Side-chain changes in an antibody Fv against a halobacterial ASCH domain protein

The target is an ASCH domain-containing protein from Halobacteria: MSESDPADASANDPADLLPNDRVKQAALSGDVTQLHRGNRYGEEGDTFDIDGVTFELTEVTERKLGDMTDEDAKREGSPSLAAYKERMVEAHGGNFEWDDDADVVRHQFARVE

The starting Fv, with its heavy (HC) and light (LC) chains each numbered sequentially: VH: QVQLVQSGAEVKKPGSSVKVSCKASGGIYKLFDISWVRQAPGQGLEWMGWIFFSGGTTNYAQKFQGRVIITADESSNTAYMELNSLKSEDTAVYYCAKANSFFDISKKGDVPGPFDIWGQGTMVTVSS VL: DIVLTQTPLSLPVSLGDQASISCRSSQSLVNSEGYTYLHWYLQKPGQSPKLLIYKASNRYSGVPDRFSGSGSGTDFTLKISRVEAEDLGVYFCSQNLNDFPPTFGAGTKLELK

Co-folded model of the target and the binder:
């Protein structure tokens, strides 16, 4: 739902869903077809471009981090949920605690012809 | 769990080229780099370049730009490093090493991982 | 390129000694999100390097707790509380800060007196 908050004016840019060039390259290659993020980056049907290739958000779902499955992890490039969790700990320097109750948003996307 | 297995030792003449392979096996996170790092006898470690496996983007150390070519075959999970115009100074053990690319779900930006898994090394000897 | 300076280059010890190895960076290794990108590796004789400590202070899986890392910004220390024979070899610090090519220190050889 849209809120008229000047501090959030840029929060709805679907291009920012993919946080870095490596994730963008993985999306282009088809190795990553979804991402869980802490914020919402758009609505179903919104589009974004990577290197001139157009993608569409096909599903956007609010969830708890504890709702993630092995299939979610595989769509995000991991071989399993266990491996995904391990990398989250590594990314945060080993002091990360997985919080099943944390709010996240799953964004699924596909290349548009 | 993940292992990197490299091709065998090579003996080369100056002016020739060498191509070393590095096969990754096990349950692989797809967002990773393979770096090539060399070590001349009795010397330290020197990074040569990396390839990001998904899509094949490369980055080369300035010292090796123009002489090194790093490629990957995603279907076989194998990376290759080719070093051209070999000199005696290129005599070294060549390692491949894996680093995962991460991001924080609540932040923007890249969170590159350390070299967590290394291959066993490939000795390349360049002598006339 | 970011230069890492290790001291000492050679560290003779007796088994059971405490050992301390320093690594100094030519610039801060803290990125814009506050993560520190300094890592420590051990290369035992005839072997490839192995990861010991990542992001300054986090022990990699399977690394004994006699190893500890500390420091921030530009000055880092690796400590071994009680040297064992299996700890002998060459220790390297390394950085992979965003947008910089990875570099290594020259190494510190931990060896018996």
């Amino acid at each position: 739902m849209s809120e008229s908050d000047p501090a959030d004016a840029s929060a709805n840019d679907p291009a920012d869903l993919l946080p870095n060039d490596r994730v963008k390259q993985a999306a282009l290659s088809g190795d990553v077809t979804q991402l869980h993020r802490g914020n919402r980056y758009g609505e179903e049907g919104d589009t974004f471009d990577i290197d001139g290739v157009t993608f569409e958000l096909t599903e956007v779902t609010e969830r708890k981090l504890g709702d993630m499955t092995d299939e979610d992890a595989k769509r995000e490039g991991s071989p399993s949920l266990a491996a995904y969790k391990e990398r989250m700990v590594e990314a945060h320097g080993g002091n990360f605690e997985w919080d099943d109750d944390a709010d996240v948003v799953r964004h699924q996307f596909a290349r548009v012809e | 769990q993940v292992q990197l297995v490299q091709s065998g030792a090579e003996v080369k003449k100056p002016g020739s080229s060498v191509k070393v392979s590095c096969k990754a096996s096990g349950g692989i996170y797809k967002l990773f780099d393979i770096s090539w790092v060399r070590q001349a006898p009795g010397q330290g470690l020197e990074w040569m370049g990396w390839i990001f496996f998904s899509g094949g983007t490369t980055n080369y150390a300035q010292k090796f730009q123009g002489r090194v070519i790093i490629t990957a075959d995603e279907s076989s999970n194998t990376a290759y490093m080719e070093l051209n115009s070999l000199k005696s100074e290129d005599t070294a053990v060549y390692y491949c090493a894996k680093a995962n690319s991460f991001f924080d779900i609540s932040k923007k930006g890249d969170v590159p991982g350390p070299f967590d898994i290394w291959g066993q090394g490939t000795m390349v000897t360049v002598s006339s | 390129d970011i230069v890492l300076t290790q001291t000492p280059l050679s560290l003779p010890v007796s088994l059971g000694d405490q050992a301390s190895i320093s690594c100094r960076s030519s610039q801060s290794l803290v990125n814009s999100e506050g993560y520190t990108y300094l890592h420590w590796y051990l290369q035992k004789p005839g072997q490839s390097p192995k990861l010991l400590i990542y992001k300054a202070s986090n022990r990699y899986s399977g690394v004994p707790d006699r190893f500890s890392g500390s420091g921030s910004g530009t000055d880092f220390t690796l400590k071994i509380s009680r040297v064992e024979a299996e700890d002998l070899g060459v220790y390297f610090c390394s950085q992979n800060l965003n947008d910089f090519p990875p570099t290594f220190g020259a190494g510190t050889k931990l060896e018996l007196k």

Every structure and outcome here comes from a prediction model, and none is a laboratory measurement.

The first step is HC Ile105Val, in CDR-H3. The isoleucine rests against the target's Met88, and its backbone hydrogen-bonds to Arg37 and Gly38. The variant is predicted to bind more weakly, so the starting design remains the incumbent. Valine keeps the Gly38 bond and lies against the target's His36 and Arg37, but it no longer reaches Met88. The shorter side chain probably buries too little hydrophobic surface.

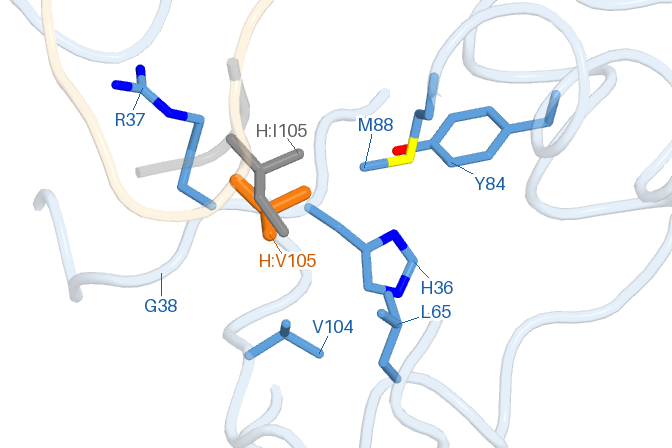
HC Ile105Val, with the old side chain gray, the new one orange, and target residues including His36, Arg37, Gly38 and Met88 blue. Each close-up shows one of several predicted models, with close polar atoms joined by dashes; a bond that most other predictions lack is treated as absent in the text.

HC Lys108Tyr replaces a CDR-H3 lysine that lies along the target's Asp16 and forms a salt bridge with it. By the model, this design is far less likely to bind. It cannot be placed reliably on the target, so there are no new contacts to read. Either the lost charge or the bulk of the ring could be responsible.

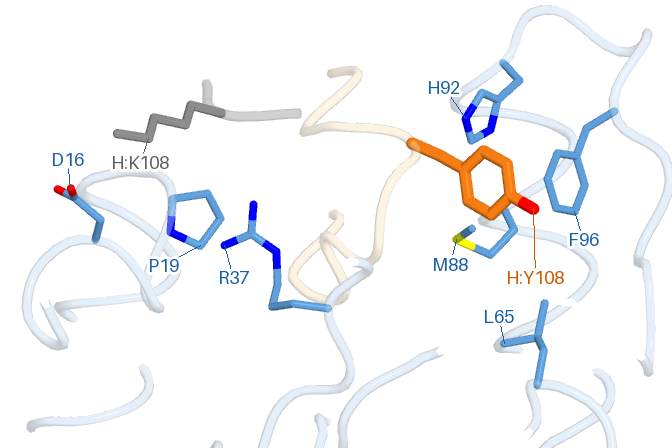
HC Lys108Tyr laid onto the earlier design's pose, near target Asp16, Pro19 and Arg37.

HC Asp33Glu/Ser54Gly/Lys107Ser alters each heavy-chain CDR. The aspartate pairs with the target's Arg22, the serine contacts Ala26 and hydrogen-bonds to Ser29 and Asp31, and the lysine bonds to Arg37 through its backbone. The combination is far inferior by the score. HC Glu33 keeps the salt bridge and HC Ser107 the backbone bond, but HC Gly54 retains only a backbone bond to Ser29. HC Leu31 also comes away from the target's Val23 and Ala26. Losing the hydroxyl at HC 54 may loosen the hold on this helix, though the changes cannot be judged separately here.

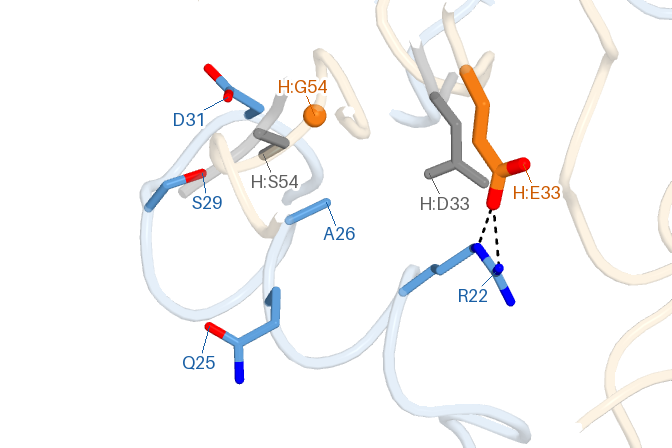
HC Ser54Gly and Asp33Glu beside target Arg22, Gln25, Ala26, Ser29 and Asp31.

In CDR-L1, LC Tyr35Asn removes a ring that leans on the target's His92. The change is predicted to be harmful. Asparagine makes no lasting contact, and CDR-H3 gives up contacts with the target's Asp16, Pro19 and Ala91. This suggests that the tyrosine both covers His92 and helps position the neighbouring loop.

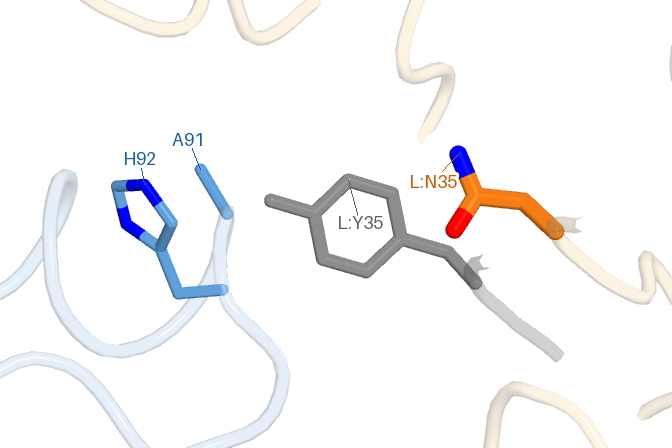
LC Tyr35Asn next to target Ala91 and His92.

HC Ser106Phe changes a CDR-H3 residue that has no consistent contact with the target. This variant is predicted to bind more tightly and becomes the incumbent. The new ring settles against the target's Gly38 and Val104, while HC Asn100 loses its contact with Arg87. Glycine leaves the backbone exposed and valine is nonpolar, so a flat hydrophobic ring probably covers a patch that serine leaves unused.

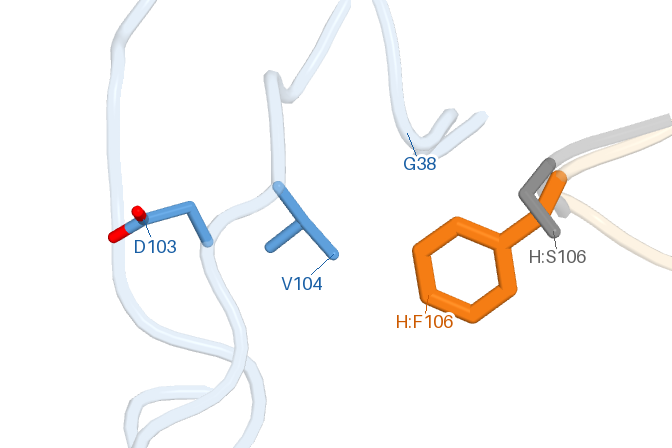
HC Ser106Phe with target Gly38, Asp103 and Val104.

With HC Phe106 carried forward, the next step is HC Ser101Pro, at a CDR-H3 serine that touches the target's Arg22. Predicted binding is weaker. Proline still touches Arg22, but HC Leu31 loses the target's Val23 and Ala26. Its constrained backbone may shift the adjacent loops, and the contacts gained elsewhere apparently do not compensate.

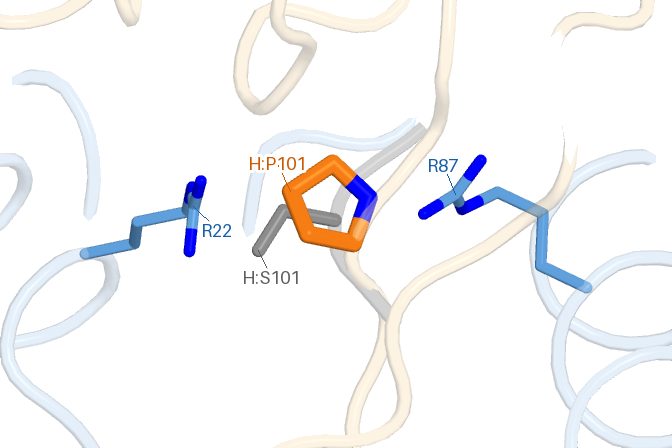
HC Ser101Pro with target Arg22 and Arg87.

HC Lys107Ser now comes on its own, at the CDR-H3 lysine whose backbone bonds to the target's Arg37. The result is inferior by the score. Serine preserves that bond, and HC Phe102 trades contact with the target's Glu90 for Met88. These contacts offer no clear explanation for the decline.

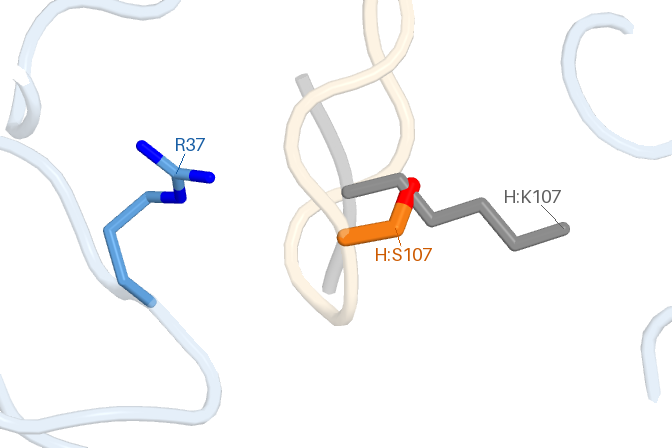
HC Lys107Ser beside target Arg37.

HC Gly55Asn/HC Phe106Tyr/LC Tyr35Gln spans both chains. The CDR-H2 glycine only grazes the target's Ser29, the phenylalanine covers Gly38 and Val104, and the tyrosine sits against His92. The model makes this design less likely to bind than the incumbent. Yet each new side chain finds a hydrogen bond on the target: HC Asn55 to Gln25, HC Tyr106 to the backbone of Asp103, and LC Gln35 to the backbone of Ala91. The ring contacts with Val104 and His92 are gone, however, and hydrogen bonds that compete with water may be poor compensation. The LC change is a suspect, given the earlier result with asparagine, but is not isolated here.

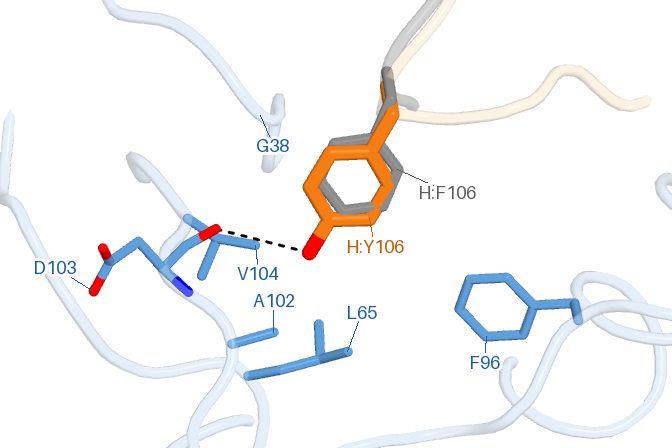
HC Phe106Tyr among target residues including Gly38, Asp103 and Val104.

HC Asn100Asp puts a charge on a CDR-H3 residue that just brushes the target's Glu90. The change is predicted to be harmless but brings no gain, and the incumbent stays. Aspartate has no stable contact, and LC Lys55 loses its bond to the backbone of the target's Ala91. The position is probably too loosely engaged for the nearby like charge to matter much.

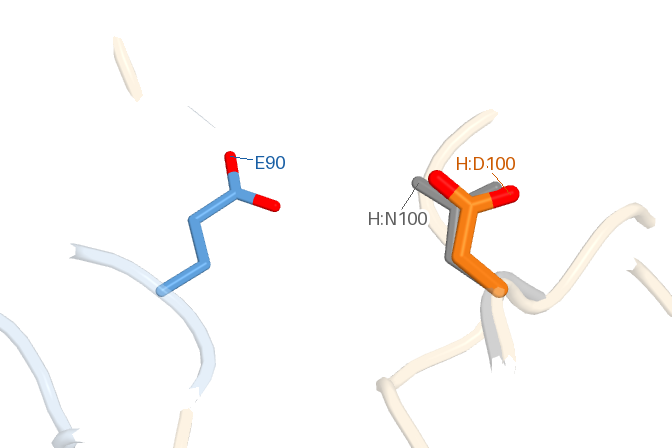
HC Asn100Asp near target Glu90.

HC Ser101Gln returns to the serine beside the target's Arg22. The score is essentially unchanged, and serine is retained. Glutamine makes the same contact and adds nothing. There seems to be room for a longer side chain, which points to backbone constraint as the likelier trouble with proline.

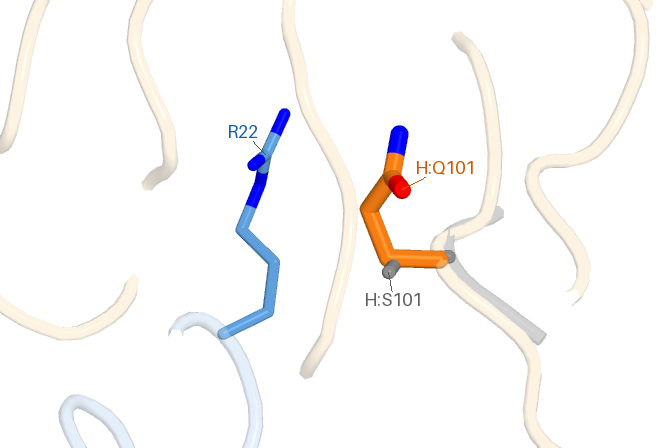
HC Ser101Gln beside target Arg22.

HC Phe106Glu exchanges the ring on the target's Gly38 and Val104 for a carboxylate. The variant is predicted to bind more weakly. Glutamate leaves that patch and only skims the target's Arg37, without forming a salt bridge. This supports the idea that the position rewards nonpolar coverage, and the target's nearby Asp103 may also disfavor an acid.

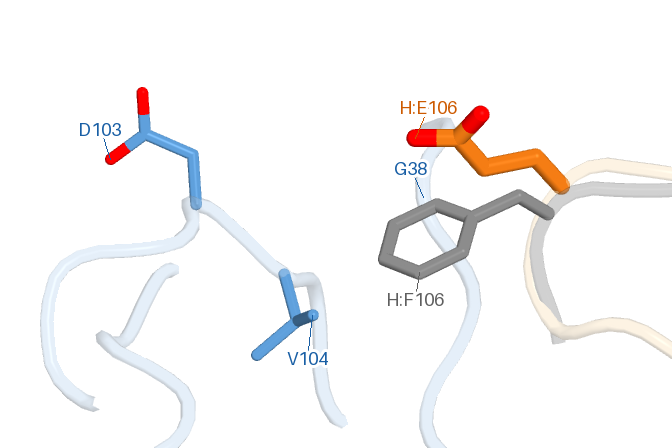
HC Phe106Glu with target Gly38, Asp103 and Val104.

LC Tyr54Ser shortens a framework residue that lies over the target's Glu90 and Gly93. By the model, binding is about as likely as before, and the change is not kept. Serine makes no persistent contact, and LC Lys55 loses its bond to the target's Ala91, but HC Asp116 is also no longer close to the like charge of Glu90. These effects may cancel, or the ring may simply contribute little.

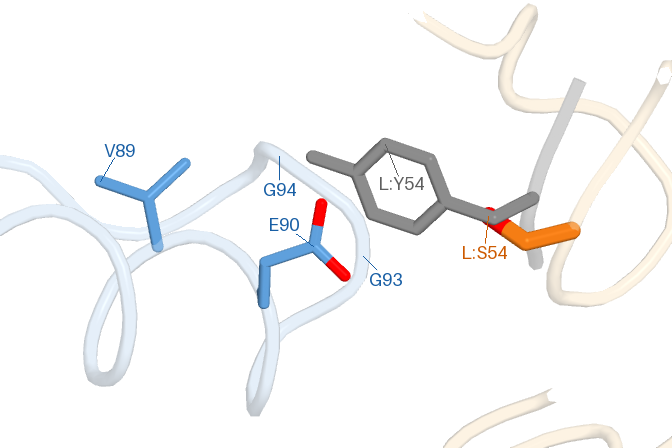
LC Tyr54Ser with target Val89, Glu90, Gly93 and Gly94.

Next is HC Ser54Trp/Ser101Tyr/Phe102Tyr. In the incumbent, HC Ser54 touches the target's Ala26 and bonds to Ser29 and Asp31, HC Ser101 meets Arg22, and HC Phe102 lies along the helix bearing Arg87, Glu90 and Ala91. Together the changes are predicted to be harmful. Both tyrosines preserve the existing contacts, and HC Tyr102 adds a hydrogen bond to Glu90, but the tryptophan hardly reaches Asp31 and makes none of the serine's bonds. As with glycine, the missing hydroxyl at HC 54 is a plausible but unproven cause.

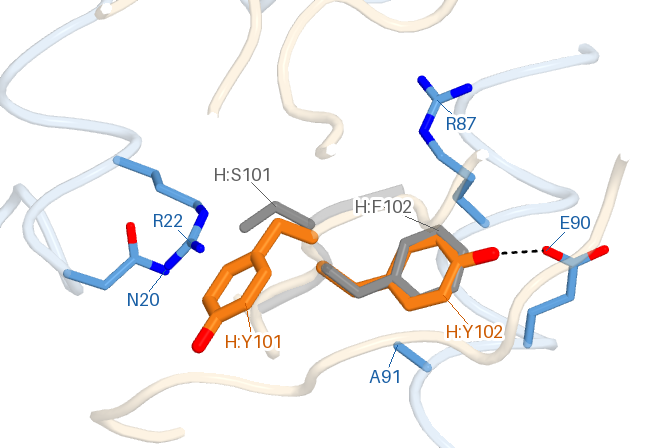
HC Phe102Tyr and Ser101Tyr with target Asn20, Arg22, Arg87, Glu90 and Ala91.

HC Phe103Val/Ile105Phe/Phe106Tyr redistributes bulk within CDR-H3. HC Phe103 sits on the target's Pro19, Val23 and Leu35, the side chain of HC Ile105 on Met88, and HC Phe106 on Gly38 and Val104. This design is superior by the score, and all three changes pass into the new incumbent. HC Phe105 keeps the backbone bonds to Arg37 and Gly38 and fits among the target's His36, Leu65, Met88, Phe96 and Val104. HC Val103 touches the same residues as the ring it replaces, while HC Tyr106 keeps only Gly38. Elsewhere, HC Thr57 gains a bond to the target's Gln25, the HC Asp104 backbone gains one to Arg37, and HC Lys108 loses its salt bridge to Asp16. Filling the largely hydrophobic pocket at HC 105 is an attractive explanation, consistent with the decline on shortening it to valine, but no variant separates this change from its companions.

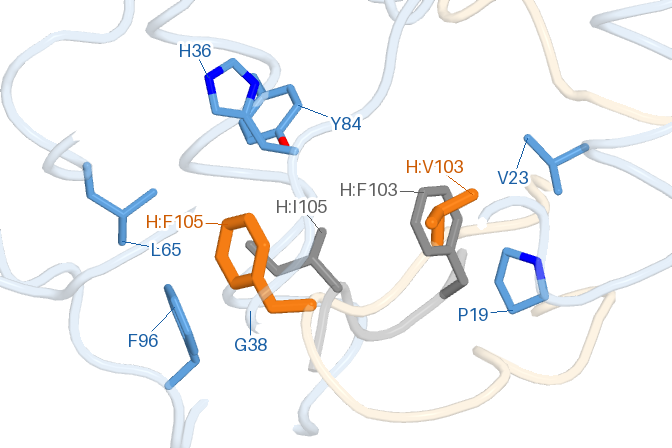
HC Ile105Phe and Phe103Val among target residues including Pro19, Val23, His36, Leu65 and Phe96.

On that background comes HC Tyr29Ser/Ser101Pro/Val111Leu. The CDR-H1 tyrosine rests on the target's Gly77, Ser78 and Arg87, and the two CDR-H3 residues both touch Arg22. The variant is predicted to bind far more weakly. HC Ser29 offers only a hydrogen bond to the Gly77 backbone, and HC Leu111 loses steady contact. HC Pro101 stays on Arg22, and HC Leu31 again parts from the target's Val23 and Ala26. The HC Lys108 salt bridge returns without rescuing the design. Lost packing probably compounds the penalty already seen with proline, though the shares are unknown.

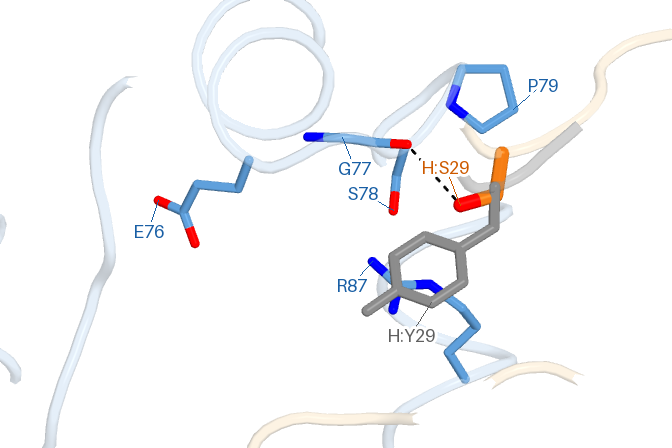
HC Tyr29Ser with target Glu76, Gly77, Ser78, Pro79 and Arg87.

HC Lys107Ser is then tried in the remodelled loop, where the lysine makes only glancing contact with the target's Pro19 and Arg37. The model rates it less likely to bind, and the lysine stays. The serine's backbone bonds to Arg37 and HC Asp110 gains a salt bridge with the target's Arg22, while bonds from HC Lys108 to Asn20 and from LC Tyr54 to Glu90 disappear. Again the contacts give no clear answer. Longer-range attraction between lysine and this acidic target is one possibility.

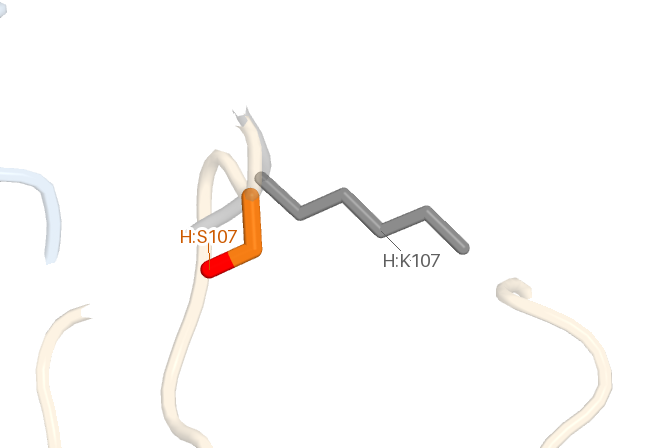
HC Lys107Ser, with no target residue close enough to be drawn.

The best design overall is the starting Fv with HC Phe103Val/Ile105Phe/Ser106Tyr. It is predicted to bind far more tightly than the start, and its interface is modelled with confidence.

Its sequence is: VH: QVQLVQSGAEVKKPGSSVKVSCKASGGIYKLFDISWVRQAPGQGLEWMGWIFFSGGTTNYAQKFQGRVIITADESSNTAYMELNSLKSEDTAVYYCAKANSFVDFYKKGDVPGPFDIWGQGTMVTVSS VL: DIVLTQTPLSLPVSLGDQASISCRSSQSLVNSEGYTYLHWYLQKPGQSPKLLIYKASNRYSGVPDRFSGSGSGTDFTLKISRVEAEDLGVYFCSQNLNDFPPTFGAGTKLELK

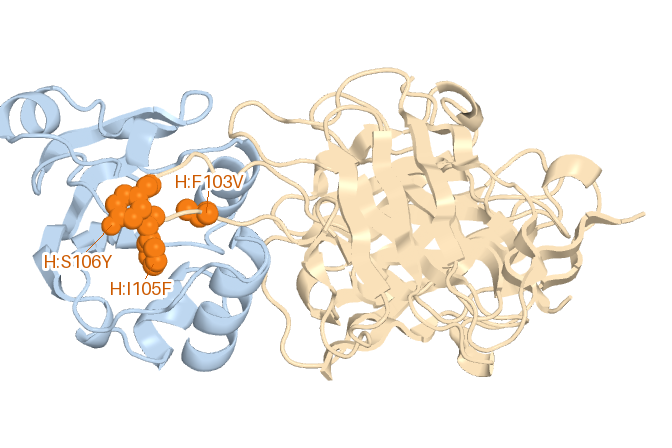
The whole final complex, with the target pale blue, the binder pale orange, and the side chains that differ from the start as orange spheres.

The predictions favor a binder whose CDR-H3 hydrogen-bonds through its backbone to the target's Arg37 and Gly38 and surrounds those bonds with nonpolar packing. The best combination has phenylalanine at HC 105, in the pocket lined by the target's Leu65, Met88 and Phe96, and an aromatic ring at HC 106 over Gly38. Alongside these, valine at HC 103 suffices for the target's Pro19, Val23 and Leu35. Only the ring at HC 106, as phenylalanine, is shown to improve the score on its own.

Around this core, the predictions favor keeping the lysines at HC 107 and 108 and the tyrosine at LC 35, although their final contacts do not fully explain why. Less certainly, since the evidence comes from combined changes, they favor a small hydroxyl at HC 54 for the target's Ser29 and Asp31, and a ring at HC 29 against Gly77, Ser78 and Arg87. HC 100, HC 101 and LC 54 each tolerate a substitution without gain. The predictions argue against proline at HC 101, a smaller side chain at HC 105, an acid at HC 106, and giving up a well-packed ring for a surface hydrogen bond.